The target was the molybdopterin synthase sulfur carrier subunit from Bacillaceae: MIKVLFFAELEEIVGTREFTIDQTEMTALEVKEFLKKQFPTLPVDRAMMAVNEEYVEETDVVKANDIVAFIPPVSGG

The starting antibody Fv, numbered sequentially along each chain, was: VH: QVQLVQSGAEVKKPGASVKVSCKASGYTFTSHSLHWVRQAPGQGLEWMGRISPRSGTAKYAPRLQDRVTMTRDTSTSTVYMELSSLRSEDTAVYYCARLTITLYTDRYAEAYWGQGTTVTVSS VL: DVVMTQSPLSLPVTLGQPASISCKSSQSLLNAFGYNMLNWFQQRPGQSPRRLIYKGSNRDSGVPDRFSGSGSGTDFTLKISRVEAEDVGVYYCMQVLPTQATFGQGTRLEIK

In silico complex, binder last:
Amino acid sequence: MIKVLFFAELEEIVGTREFTIDQTEMTALEVKEFLKKQFPTLPVDRAMMAVNEEYVEETDVVKANDIVAFIPPVSGG
Amino acid sequence: QVQLVQSGAEVKKPGASVKVSCKASGYTFTSHSLHWVRQAPGQGLEWMGRISPRSGTAKYAPRLQDRVTMTRDTSTSTVYMELSSLRSEDTAVYYCARLTITLYTDRYAEAYWGQGTTVTVSS
Amino acid sequence: DVVMTQSPLSLPVTLGQPASISCKSSQSLLNAFGYNMLNWFQQRPGQSPRRLIYKGSNRDSGVPDRFSGSGSGTDFTLKISRVEAEDVGVYYCMQVLPTQATFGQGTRLEIK
């Protein structure tokens, strides 16, 4: 299972901090697309995405027991 | 115990390429990114990039991105940094380093540096 | 690109006296969770660098408590409360943001 964490305004939109995807392997892009279907108003494309506390690209693989986090973007300055 | 052991010194001519290895041991290789940092003689530290051993994805310093490639081999717990089109200014000690810090938790990860690899570019 | 500016670049200090090194970032290093993504490193002559401070103010394991980090956002300071002979070397700040990392120019600490 893949665990997803939502922070700040993303948590408010989803209504929960945690969500679990019953899959053993997905790309980061596939996780985004899955979440868009589950939560149509969630602005995943504007959030930064991390897996196990490291920022990732859309082609990165996410495996079972990984923790995916959606993080509001850091403001400049 | 965590160790990062780098390949030996290299002497290269301008225009050639160099590939430096860094073998990790003593921890779960795929759980930490590795950074490459170089230092020309008498100069400061220059960040070259980092690679995620889990995915193989790398981020490069913009000044070097056209010439640097980072790869890894999970079966040997080894990362590689290749720098092409070498110039005399690329003469430096090249370090690999584990410098993990957490984004949203307060967990500590100890930092480790390789011993450094001297690359000399001369005609 | 994020620019990291250290001052001073050369710091002669009398043994037993305090030392202070400034690092300024061209953009805020504070992330959404309140962590400053800023590290401090020491490089003694002829050695690999050593991390002293992570996330702006946290000492790494084994680092003496005479070293302290402070600051937030764009302005950071490394302090040594009483300089010892073994503290001779070059000190670097380093930012870590999602797309890249950057070192400051370095501050050479010398005993005068």

None of these binders was made or assayed, so every structure and binding effect here is a prediction.

The first mutant was light p.Thr99Met, in CDR-L3, where the threonine had no lasting contact with the target. Carrying this substitution, the modelled complex appeared more stable than the starting one. The methionine lay against target Tyr55, Val56 and Glu57, and elsewhere heavy Arg54 gained a backbone hydrogen bond to target Lys63. The longer, flexible side chain probably covered surface that threonine could not reach. This substitution was kept.

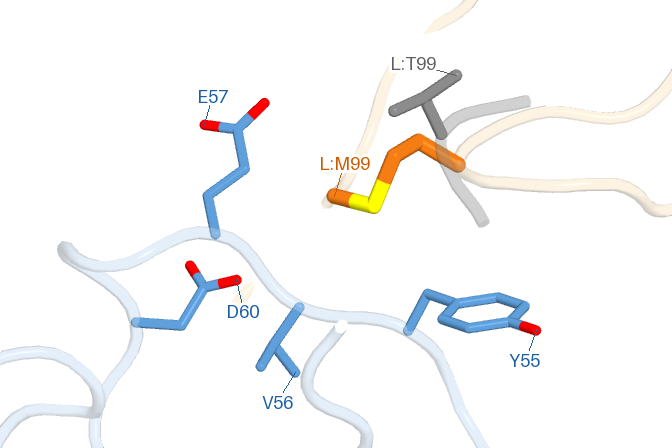
Light p.Thr99Met beside target Tyr55, Val56 and Glu57, with the earlier binder laid onto the new pose, the old side chain gray, the new one orange and target residues blue. Each close-up shows one of several predicted models, with close polar atoms joined by dashes; only those that persist from model to model count as bonds in the text.

Heavy p.Tyr104Phe removed the hydroxyl from a CDR-H3 tyrosine that rested on target Leu5, Phe7, Glu53 and Ala69 and made a backbone hydrogen bond to Glu53. When it was introduced, the predicted complex was weaker than with the best design so far. Phenylalanine kept all those contacts, so they did not explain the loss, although the comparison suggested that the hydroxyl contributed something.

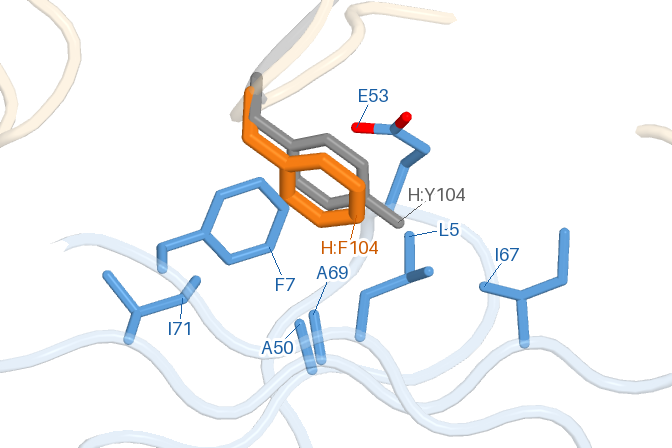
Heavy p.Tyr104Phe with target Leu5, Phe7, Glu53 and Ala69.

In CDR-L1, light p.Asn31Leu replaced an asparagine that only grazed target Val74. The substitution likely disfavored complex formation. Leucine reached target Met48, but the backbone hydrogen bond from heavy Arg54 to target Lys63 disappeared. The added hydrophobic contact may not have paid for a shift elsewhere in the interface.

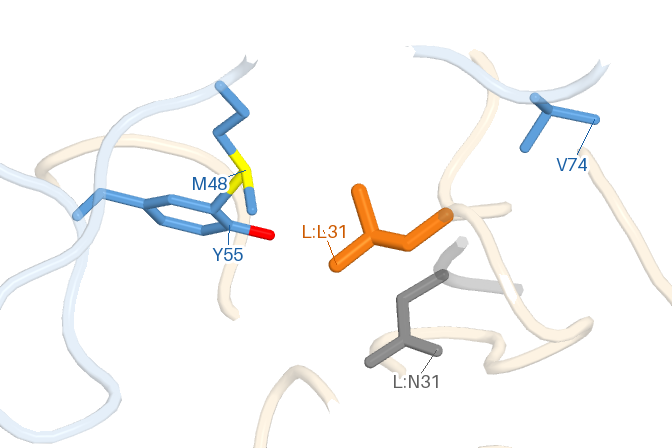
Light p.Asn31Leu near target Met48, Tyr55 and Val74.

Heavy p.Tyr104Val put a short, branched side chain in place of the ring lying on target Leu5, Phe7, Glu53 and Ala69. This form of the binder was predicted to grip the target far less tightly than the best design so far. No reliable bound arrangement emerged, leaving no contacts to inspect. Valine was presumably too small to span the patch.

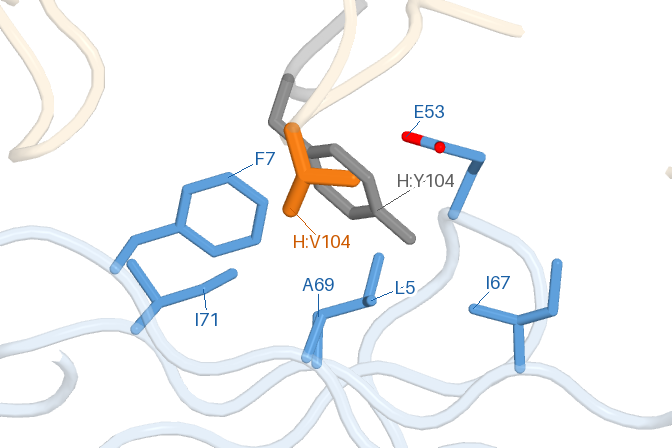
Heavy p.Tyr104Val alongside target Leu5, Phe7, Glu53 and Ala69.

Light p.Phe33Trp enlarged a CDR-L1 ring that sat against target Phe7 and Ile71. Following this substitution, the binder was expected to bind more weakly. Tryptophan touched the same residues, while heavy Arg54 lost its backbone hydrogen bond to target Lys63. The extra bulk found no new partner and may have nudged the binder out of position.

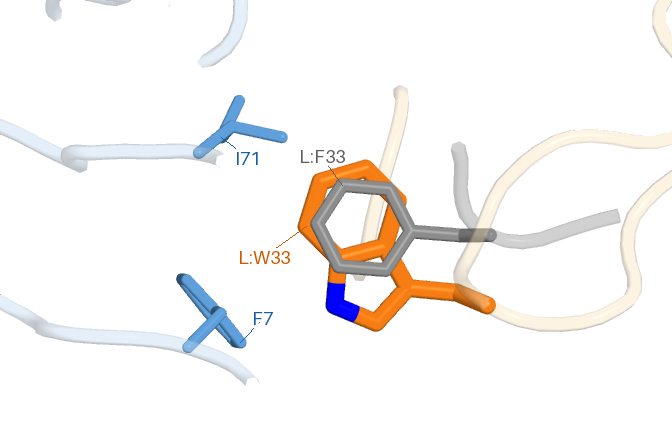
Light p.Phe33Trp next to target Phe7 and Ile71.

Heavy p.Leu103Arg changed a CDR-H3 leucine that leaned on target Glu53 and Tyr55, with a backbone hydrogen bond to Glu53. With arginine there, the computed complex appeared much less stable than that of the best design so far, and the binder could not be placed with confidence. Acidic neighbors do not guarantee that a positive charge will fit, and this spot probably needed compact, nonpolar packing against the target's tyrosine ring.

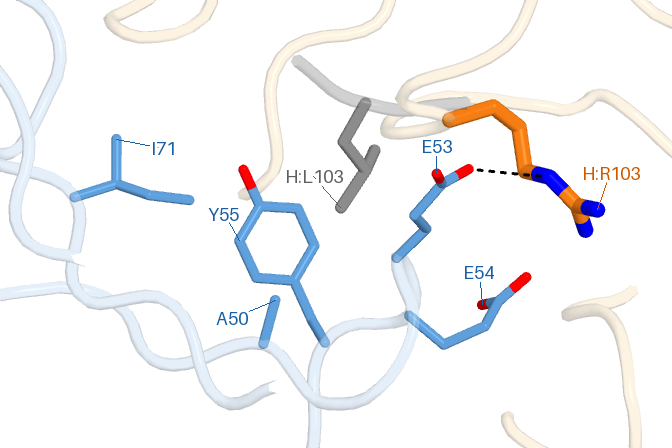
Heavy p.Leu103Arg among target Glu53, Glu54 and Tyr55.

Heavy p.Arg54Leu replaced a CDR-H2 arginine that formed a salt bridge with target Asp66 and a backbone hydrogen bond to target Lys63. When leucine was introduced, the predicted complex was far weaker. There was no trustworthy pose to examine, but leucine cannot form a salt bridge, so losing the charge pair was a plausible cause.

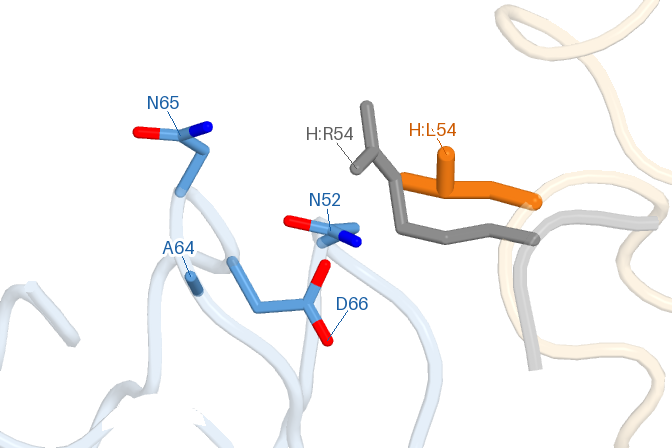
Heavy p.Arg54Leu with target Asn52, Ala64 and Asp66.

Light p.Leu30Ile moved the branch point of a CDR-L1 side chain that just brushed target Val74. The substitution likely worked against complex formation. Isoleucine made the same marginal contact, so the interface offered no explanation. Branching nearer the backbone might have affected the shape of the loop.

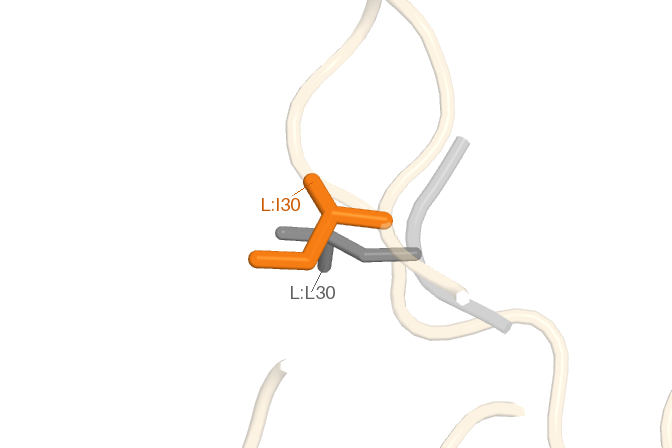
Light p.Leu30Ile, with no target residue near enough to be drawn.

Heavy p.Ser52Arg altered a CDR-H2 serine that had no consistent partner on the target. In the model, this form gripped the target more tightly than the best design so far. The arginine lay along target Glu54, Val56 and Asp60 and formed salt bridges with both acids. Nearby, heavy Ser55 gained a hydrogen bond to target Asp60, and heavy Arg54 settled against target Lys63. Arginine's reach and broad, positively charged tip seemed well suited to linking the carboxylates. It was carried forward with light Met99.

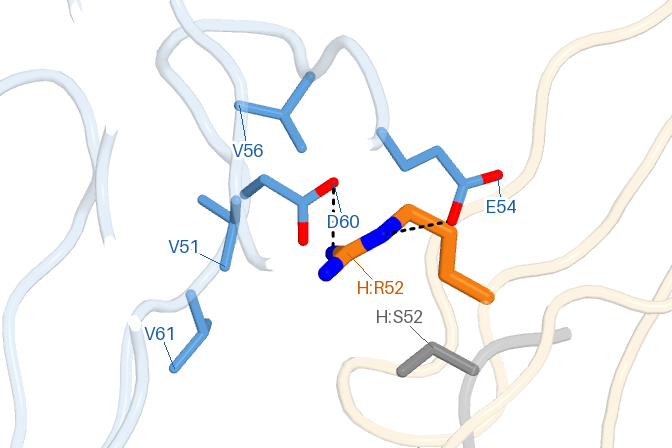
Heavy p.Ser52Arg beside target Glu54, Val56 and Asp60.

Heavy p.Tyr104Met exchanged the ring covering target Leu5, Phe7, Glu53 and Ala69 for a flexible hydrophobic chain. Following the substitution, predicted binding was weaker than for the best design so far. Methionine kept most of that packing and the backbone hydrogen bond but no longer reached target Leu5, while heavy Leu103 gained a hydrogen bond between its backbone and that of target Glu53. A slender chain probably covered this patch less completely than a flat ring.

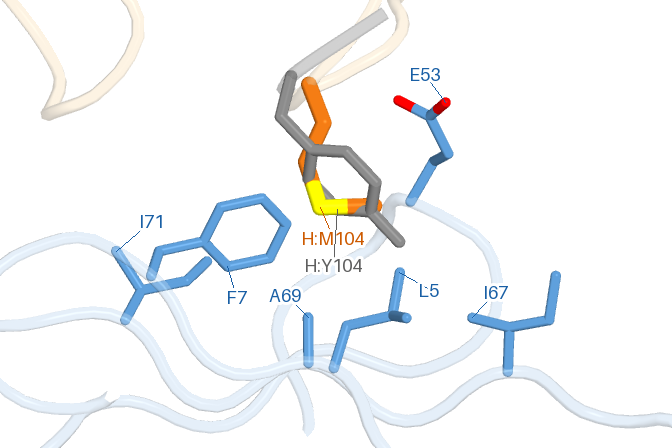
Heavy p.Tyr104Met near target Leu5, Phe7, Glu53 and Ala69.

Heavy p.Tyr104Arg placed a positive charge where the tyrosine touched both target Glu53 and the nonpolar Leu5, Phe7 and Ala69. Carrying it, the modelled complex appeared far less stable. Arginine formed a salt bridge with target Glu53 and still touched Phe7, but let go of Leu5 and Ala69. Heavy Arg50 also lost a salt bridge with target Glu54 and a hydrogen bond to the backbone of target Tyr55, and heavy Arg52 stopped packing against Glu54. The new charge pair apparently could not offset the lost hydrophobic cover and the disturbed polar network.

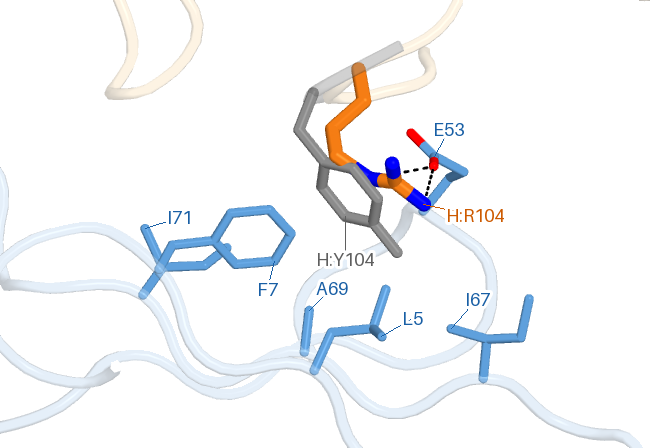
Heavy p.Tyr104Arg with target Leu5, Phe7, Glu53 and Ala69.

Heavy p.Tyr104Ala cut the same side chain back to a methyl group, removing the ring that met target Leu5, Phe7, Glu53 and Ala69. Once it was introduced, the computed complex was much weaker, with no dependable binding pose. As with valine, the result suggested that a small hydrophobic residue left too much of the patch uncovered.

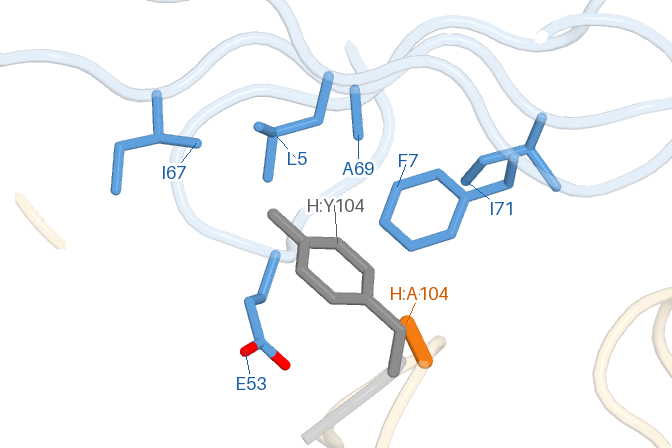
Heavy p.Tyr104Ala alongside target Leu5, Phe7, Glu53 and Ala69.

Heavy p.Arg52Lys kept the charge of the arginine that bridged target Glu54 and Asp60 and touched Val56. The substitution likely disfavored complex formation by a wide margin. Lysine touched target Glu54 and hydrogen bonded to the backbone of Tyr55, but formed neither salt bridge. Heavy Arg50 lost its bonds to those same residues, and heavy Arg54 lost its packing against target Lys63. Charge alone seemed insufficient, probably because lysine's compact amine could not engage both acids as arginine's guanidinium group did.

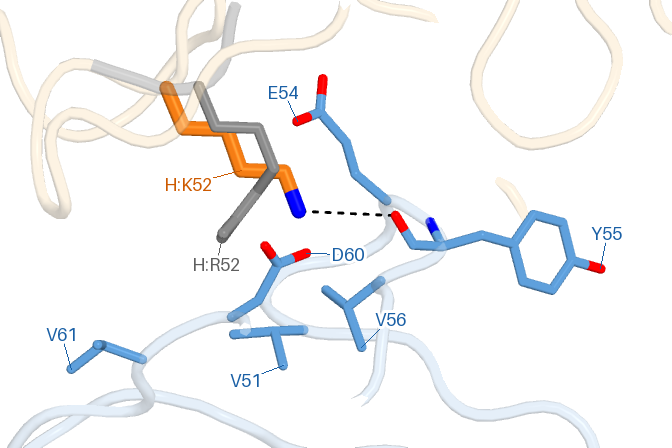
Heavy p.Arg52Lys among target Glu54, Tyr55, Val56 and Asp60.

Heavy p.Tyr104His offered a smaller, more polar ring to the tyrosine's partners, target Leu5, Phe7, Glu53 and Ala69. The histidine form was predicted to hold the target much less tightly than the best design so far. It added a hydrogen bond to target Glu53 and stayed on Phe7, but missed Leu5 and Ala69. Heavy Ser55 gained packing against target Asp60, while heavy Arg50 and Arg52 suffered the same losses as with heavy p.Tyr104Arg. Again, a polar bond looked like a poor trade for nonpolar coverage.

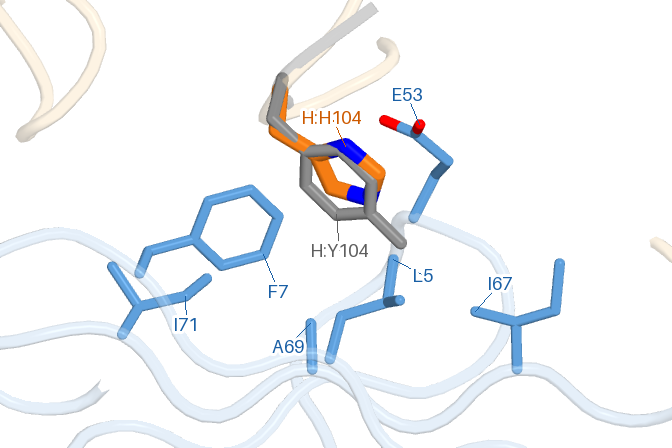
Heavy p.Tyr104His beside target Leu5, Phe7, Glu53 and Ala69.

Heavy p.Arg54Tyr replaced an arginine that by now lay against target Lys63 and Asp66, hydrogen bonded to Lys63 and the backbone of Ala64, and paired its charge with Asp66. After this substitution, the binder was expected to bind more weakly. Tyrosine instead hydrogen bonded to target Glu25 and rested on Glu25, Val61 and Lys63. These alternative contacts may explain why the penalty was milder than with leucine, although they apparently did not replace the salt bridge.

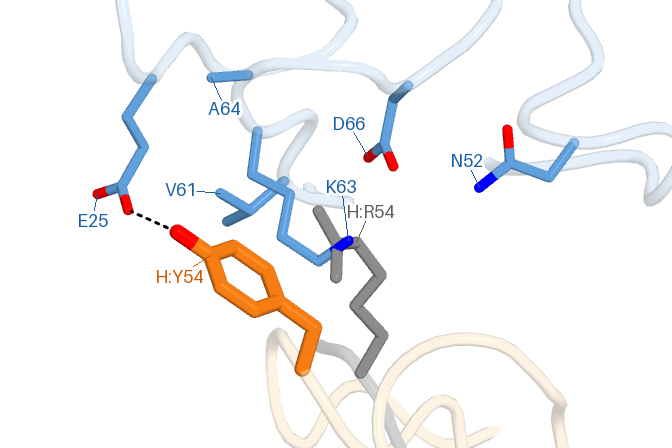
Heavy p.Arg54Tyr with target Glu25, Val61, Lys63 and Asp66.

Light p.Ala32Ile enlarged a CDR-L1 alanine that only skimmed target Ile71, Pro72 and Val74. Carrying isoleucine, the modelled complex appeared more stable than that of the best design so far. The new side chain packed against each of those residues, probably filling a gap over a nonpolar surface. It was retained along with light Met99 and heavy Arg52.

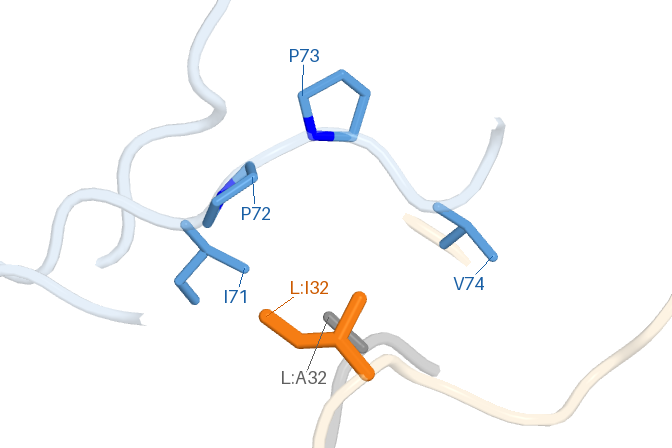
Light p.Ala32Ile next to target Ile71, Pro72 and Val74.

Heavy p.Ser55Arg changed the CDR-H2 serine that hydrogen bonded to target Asp60. When it was introduced, the predicted complex was far weaker than with the best design so far. The arginine gave up that bond and lay on target Val61. Heavy Arg54 gained a hydrogen bond to the backbone of Val61 but came close to the like charge of target Lys63. Heavy Arg50 lost its packing and salt bridge with target Glu54, and heavy Arg52 lost contact with target Val51. Another large cation probably crowded a loop already rich in arginine.

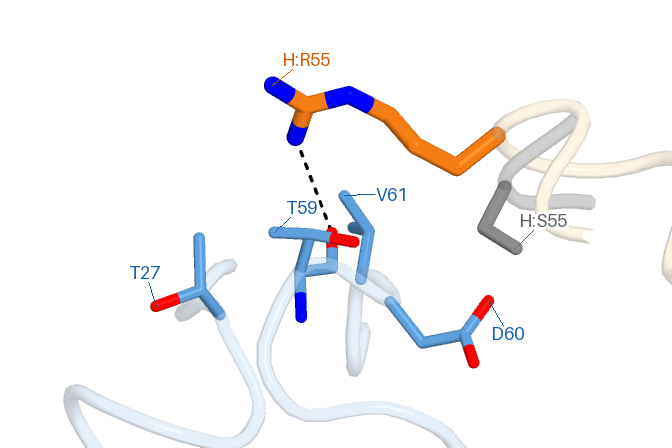
Heavy p.Ser55Arg near target Thr59, Asp60 and Val61, with the earlier binder laid onto the new pose.

The best design overall combined light p.Thr99Met, heavy p.Ser52Arg and light p.Ala32Ile, and was predicted to bind far better than the starting Fv, with a confidently modelled interface. Its sequence was: VH: QVQLVQSGAEVKKPGASVKVSCKASGYTFTSHSLHWVRQAPGQGLEWMGRIRPRSGTAKYAPRLQDRVTMTRDTSTSTVYMELSSLRSEDTAVYYCARLTITLYTDRYAEAYWGQGTTVTVSS VL: DVVMTQSPLSLPVTLGQPASISCKSSQSLLNIFGYNMLNWFQQRPGQSPRRLIYKGSNRDSGVPDRFSGSGSGTDFTLKISRVEAEDVGVYYCMQVLPMQATFGQGTRLEIK

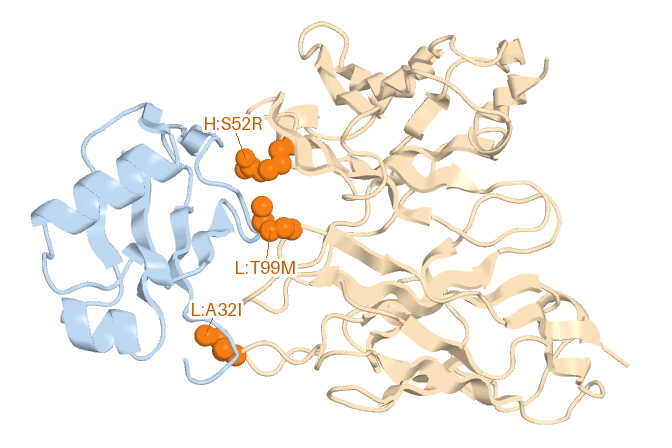
The whole final complex, with the target pale blue, the binder pale orange and the side chains that differ from the start as orange spheres.

On the target's acidic surface, the predictions favored well-placed arginines in CDR-H2: heavy Arg52 between target Glu54 and Asp60, heavy Arg54 at target Asp66, and heavy Arg50 at target Glu54. Heavy Arg50 was never substituted, but its contacts vanished in several of the poorest mutants. Beside these, heavy position 55 did better with a small hydrogen-bonding serine than with another arginine.

In CDR-H3, they favored nonpolar heavy Leu103 against target Tyr55 and the full ring of heavy Tyr104 across target Leu5, Phe7 and Ala69, with the loop's backbone bonded to target Glu53. In the light chain, they favored hydrophobic side chains large enough to close gaps, namely Ile32 at target Ile71, Pro72 and Val74, and Met99 along target Tyr55 to Glu57, while light Phe33 stayed on target Phe7 and Ile71.

The predictions argued against shrinking heavy Tyr104, removing the charge at heavy position 54, or adding arginine at heavy positions 55, 103 or 104 merely because acids lay nearby. Extra hydrophobicity at light position 31 and extra bulk at light position 33 were also disfavored, as were the seemingly conservative choices of lysine at heavy 52, phenylalanine at heavy 104 and isoleucine at light 30.